Researcher: The target is antibiotic biosynthesis monooxygenase from Rhodobacterales.

Target sequence: MKYDADPASIVCLSGELLCSCTDDVAVIKDSLPEHIRLTLDEPGCLSFKVWQTDDALVWRVEESFISSLAFSHHLQRTRASAWWAATEAIPRNYRITGLETSE

Starting minibinder: SEEEIKEEILYILVVIIEKLVEAILLVDEARDIVKESGGSKKVVEELSRISKELKRIMRRVFQIYQMVQ

The predicted pose of the binder on its target:
Amino acid sequence: MKYDADPASIVCLSGELLCSCTDDVAVIKDSLPEHIRLTLDEPGCLSFKVWQTDDALVWRVEESFISSLAFSHHLQRTRASAWWAATEAIPRNYRITGLETSE
Amino acid sequence: SEEEIKEEILYILVVIIEKLVEAILLVDEARDIVKESGGSKKVVEELSRISKELKRIMRRVFQIYQMVQ
């Protein structure tokens, strides 16, 4: 018997944070640990990785959530967080799959 | 076929993850009710610990999902 689950429902985000200066890098380093902790505390977060690349100004982002609802919840919490307040001006270049999951 | 078996395994893994998320939400709800009603601090601590353990298990299942994919 096949299950009703749909692997295509998983939301994946990948991309970059693009710092313009070392002050941006310092802000990320100061704010990121708590943002990771809170994100991994979210029930629907399957994976959450943010790291500095060989280019000191470029940070990689890889996130996965069980559903669009879980991802939406993550975005709402993020927009209200100290992380967002500190880093919102830093340009983001993201690609997202799975957002069109039906309910 | 090999592709059909892979698709079935991936569906089962997603079902496991969904059930783990449901369990986590219920554990968190139970913890919040105990806390808000002035219940046992030890019960709140144990439910918090259980929630964290379930999240770790869920993420291990997701790692397997990624290996199969």

Modeller: Every structure and effect here is computed, and none has experimental confirmation.

Researcher: If you tried M58L in the binder, what would you anticipate?

Modeller: A large predicted decline. M58, on the binder's second helix, rests against target L46, and with leucine the model finds no convincing arrangement of the complex. Methionine's longer, flexible chain may fit where a branched one cannot.

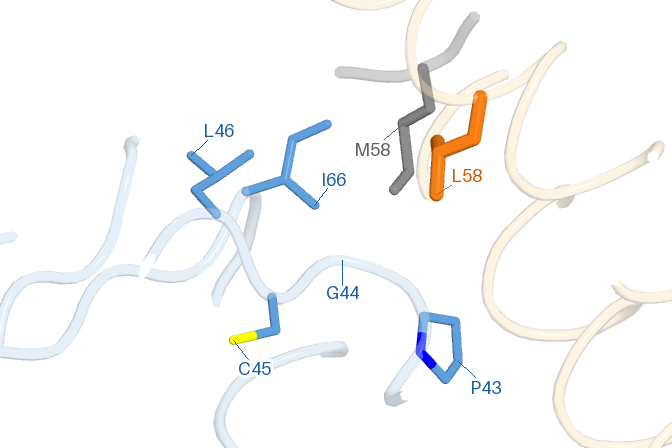
M58L near target P43, G44, C45, L46 and I66, with the old side chain gray, the new one orange and target residues blue. Here and below, any dashes link polar atoms that lie close in one sampled model; the description keeps to bonds found in a majority of the models.

Researcher: So if I introduce D28T, does binding go down?

Modeller: No, it is predicted to hold steady. D28, on the first helix, only grazes target P43, and threonine makes no lasting contact. Binder Y11 gains hydrogen bonds to the backbone of target Y3 and D4, without net benefit.

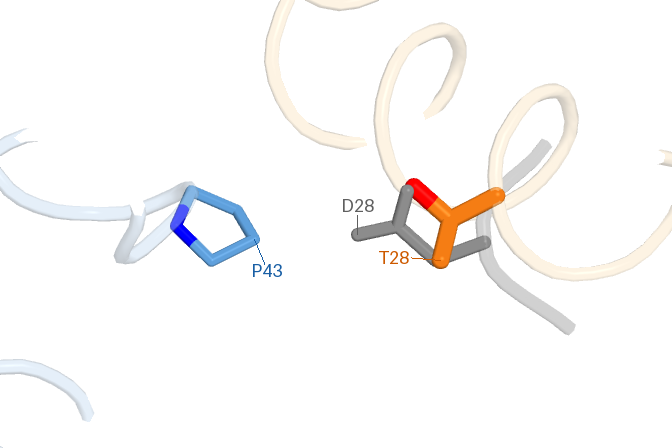
D28T beside target P43.

Researcher: Should I worry about I24T?

Modeller: Yes, binding is predicted to worsen sharply. I24, on the first helix, leans on target P43, and the threonine variant has no reliable placement. A smaller, polar side chain probably covers the proline's nonpolar ring poorly.

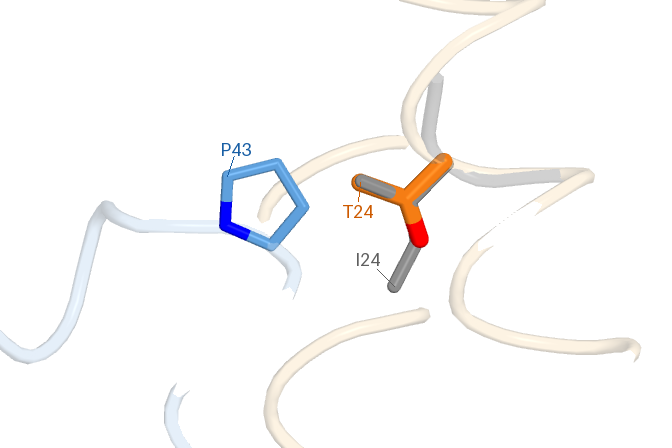
I24T laid onto the earlier design's pose, with target P43.

Researcher: How does K19Y compare with the incumbent?

Modeller: It probably outperforms it, and becomes the new incumbent. K19, on the first helix, has no consistent partner, whereas tyrosine brushes target Y3. Binder V15 and Y65 lose touch with target A5 and P7, respectively, so the contacts explain little of the gain.

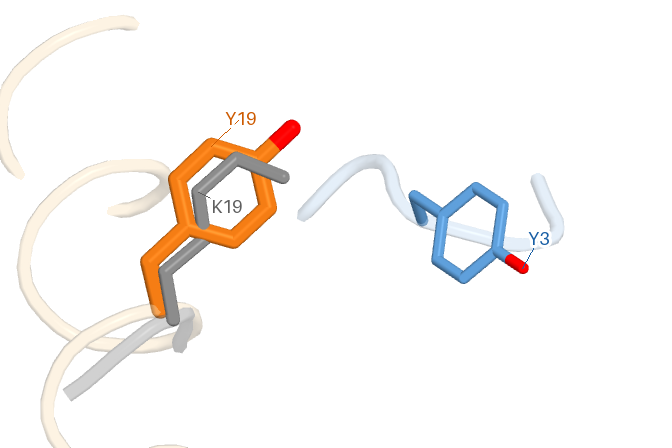
K19Y beside target Y3.

Researcher: Is it true that Y19L would leave binding unaffected?

Modeller: Yes, essentially unaffected in the prediction. Leucine sits more fully against target Y3 than tyrosine does, so this spot seems to welcome a bulky uncharged group, aromatic or not. Y19 stays.

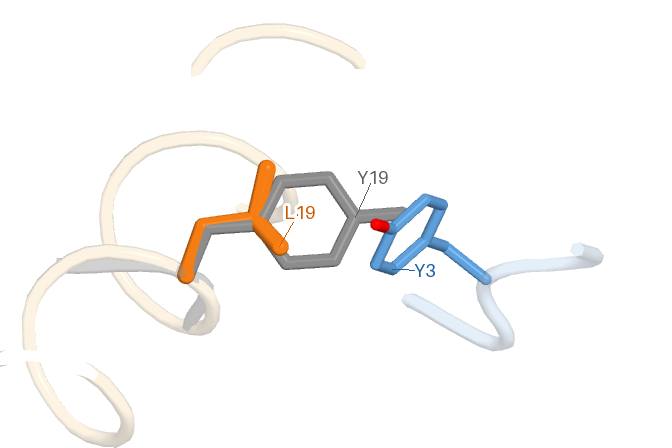
Y19L beside target Y3.

Researcher: Does F62K give better affinity than the incumbent has?

Modeller: No, much poorer predicted affinity. F62, on the second helix, nestles among target I10, L46, S47 and S64. With lysine, no dependable pose emerges, plausibly because a charged chain replaces a broad ring on a partly greasy patch.

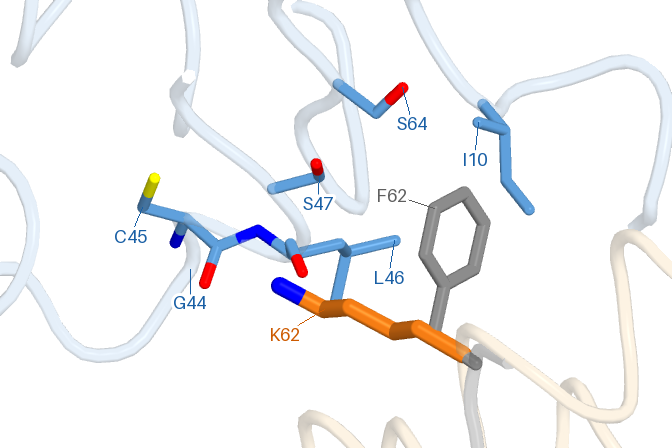
F62K laid onto the earlier design's pose, with target I10, L46, S47 and S64 among the residues drawn.

Researcher: What would you expect from E18D?

Modeller: A steep predicted decline. E18, on the first helix, lies against target I66, and with aspartate the binder's position becomes uncertain. Losing a methylene keeps the charge but may cost the reach needed for that contact.

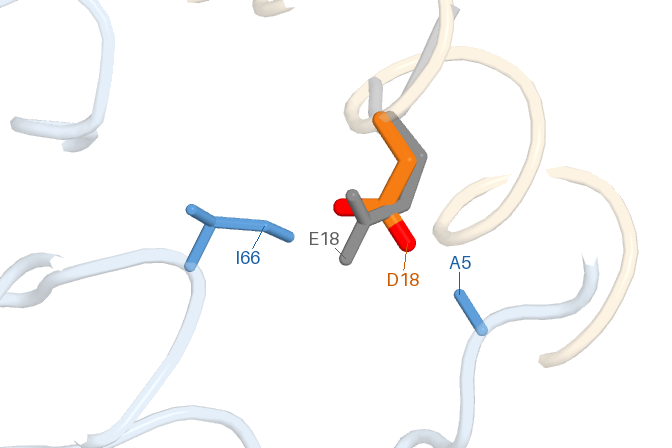
E18D laid onto the earlier design's pose, with target A5 and I66.

Researcher: If I introduce E18L, does binding go down?

Modeller: Yes, it drops in the model, though less than with aspartate. Leucine keeps target I66 and adds Y3 and A5, yet more contact brings no benefit. Glutamate's combination of length and polar tip may be what matters.

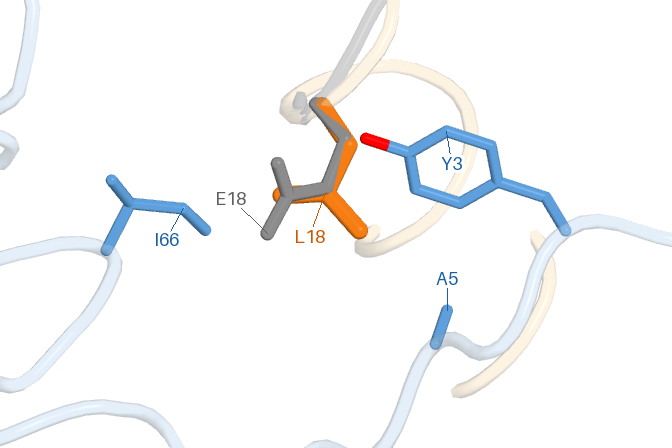
E18L among target Y3, A5 and I66.

Researcher: Is L25Y a cause for concern?

Modeller: No, it seems to leave predicted binding alone. Both side chains at this first-helix position touch target P43, and the larger ring finds no further partner. L25 stays.

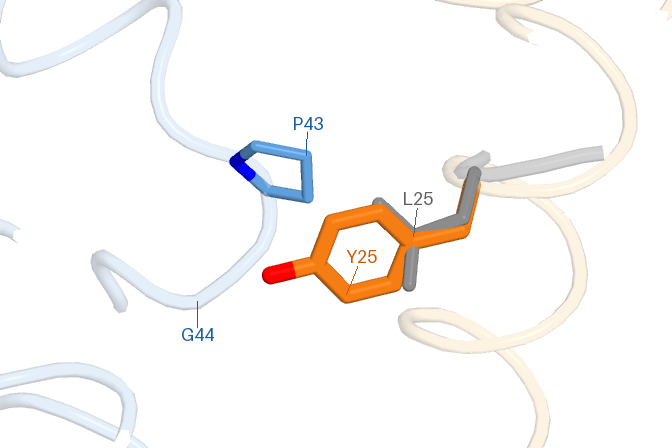
L25Y near target P43 and G44.

Researcher: Evaluate Y11Q against the incumbent.

Modeller: It probably underperforms by a wide margin. Y11, early in the first helix, touches target P7, and so does glutamine, so no lost partner accounts for this. A flat aromatic ring may simply cover the proline better than an amide.

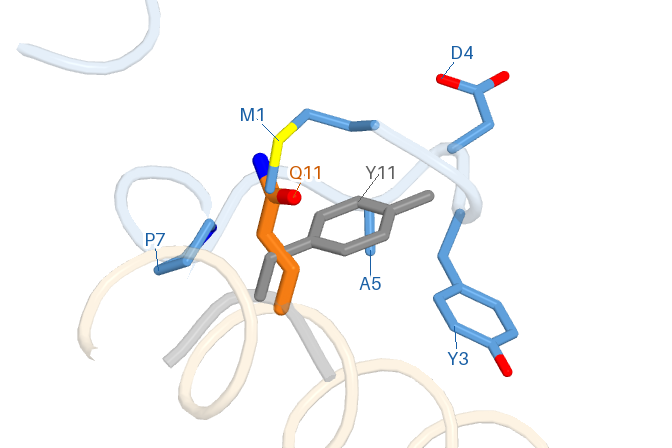
Y11Q near target Y3, D4, A5 and P7.

Researcher: Would V21F leave binding unaffected?

Modeller: No, predicted binding rises, and the swap joins K19Y in the incumbent. Valine, on the first helix, reaches only target P43, while phenylalanine extends to G44 and I66 as well. The ring likely fills spare room beside the glycine, which has no side chain.

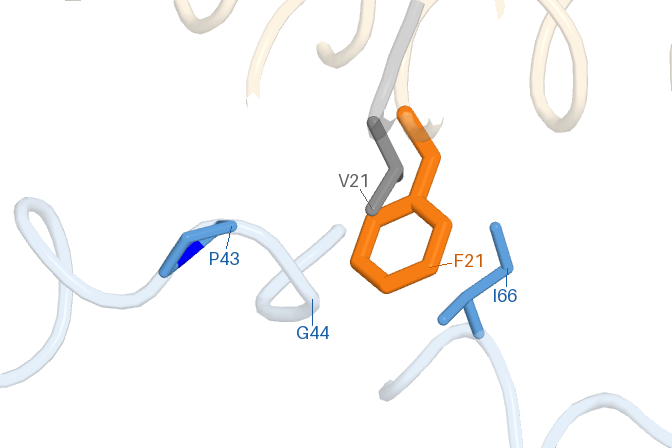
V21F against target P43, G44 and I66.

Researcher: Does F62G improve affinity over the incumbent?

Modeller: No, modelled affinity is far poorer. Glycine gives up the ring's hold on target I10, L46, S47 and S64, and may also loosen the helix. Together with the lysine result, this suggests the site needs nonpolar bulk.

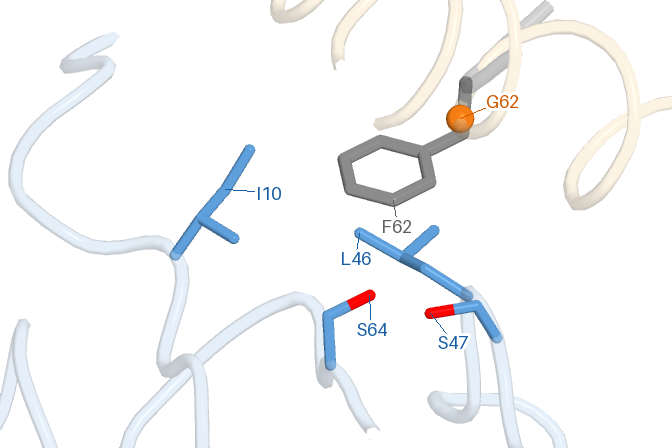
F62G opposite target I10, L46, S47 and S64.

Researcher: What outcome would you anticipate for M58R?

Modeller: A large predicted decline. Arginine keeps methionine's contact with target L46 and adds hydrogen bonds to the backbone of P43 and C45. These may not repay the cost of burying a charge. Given leucine's result too, the position appears to want something slender and uncharged.

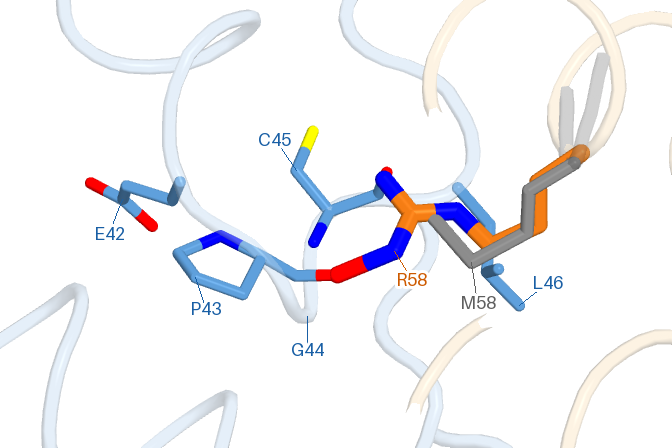
M58R near target E42, P43, G44, C45 and L46.

Researcher: And with R59I, does binding go down?

Modeller: Yes, it is expected to drop. R59, on the second helix, hydrogen-bonds to the backbone of target L40 and lies along L40 and L46. Isoleucine cannot make that bond and only skims L46. Binder K55 shifts its backbone bonding from target D41 to L40 and E42, apparently without compensating.

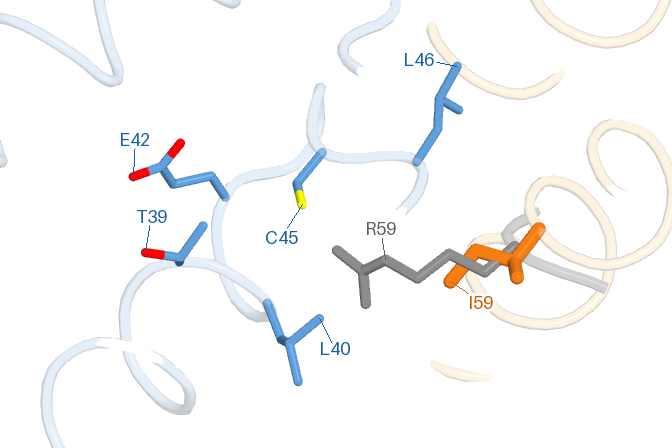
R59I near target T39, L40, E42, C45 and L46.

Researcher: Should I be worried about V15I?

Modeller: No, the prediction hardly moves. Either residue, on the first helix, meets target Y3 and A5, so the extra carbon seems tolerated but unneeded. V15 stays.

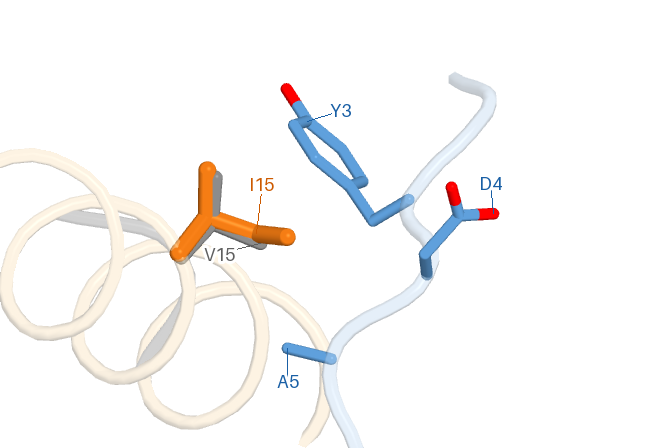
V15I near target Y3, D4 and A5.

Researcher: How does L25M measure up to the incumbent?

Modeller: It probably matches it. Methionine touches target P43 just as leucine and tyrosine do, suggesting that the exact shape matters little here. L25 is kept.

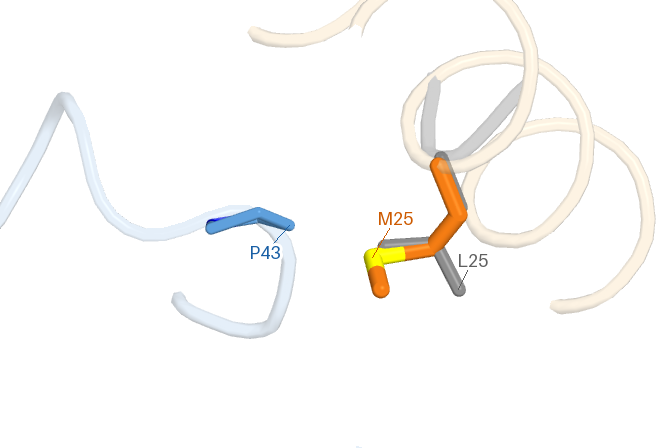
L25M beside target P43.

Researcher: Is it true that V14K would leave binding unchanged?

Modeller: No, predicted binding rises, and the swap is kept. V14, on the first helix, touches target A5 and P7. Lysine gives up A5, keeps P7, reaches I10 and hydrogen-bonds to the backbone of A8. Its long stem and amino tip seem suited to a loop offering both nonpolar surface and an exposed carbonyl.

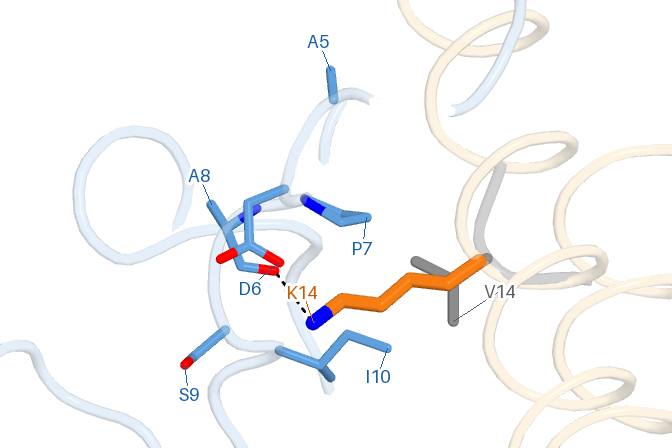
V14K along the target loop from A5 to I10.

Researcher: Which design is best overall?

Modeller: The one carrying V14K+K19Y+V21F, predicted to bind far better than the start, with a confidently modelled interface. In it, Y19 also hydrogen-bonds to the backbone of target K2.

Final sequence: SEEEIKEEILYILKVIIEYLFEAILLVDEARDIVKESGGSKKVVEELSRISKELKRIMRRVFQIYQMVQ

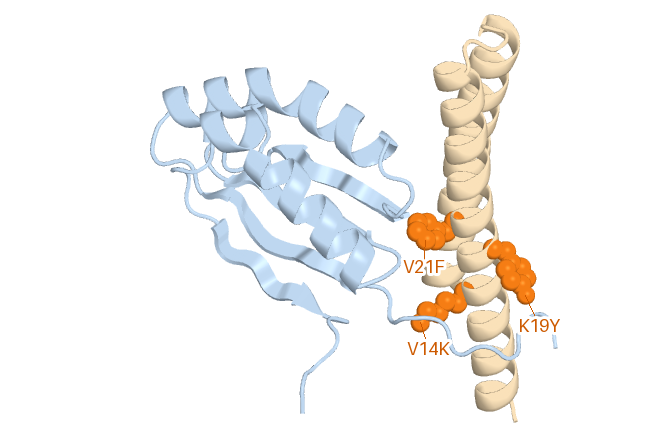
The whole final complex, with the target pale blue, the binder pale orange and side chains that differ from the start as orange spheres.

Researcher: What does this target want from a binder?

Modeller: The predictions favor nonpolar cover with well-placed backbone hydrogen bonds. On the binder's first helix, they favor aromatic Y11 and long, amine-tipped K14 along the target's N-terminal loop, with tyrosine or leucine at 19 near target Y3. E18 should meet target I66, while F21 and I24 cover target P43. On the second helix, slender M58 and aromatic F62 sit against target L46, and R59 reaches the backbone around target L40.

Binder positions 15, 25 and 28 tolerate the swaps tried. The predictions argue against losing the ring at 11 or 62, shortening or greasing E18, making 24 small and polar, putting branching or charge at 58, and removing the hydrogen-bonding tip at 59.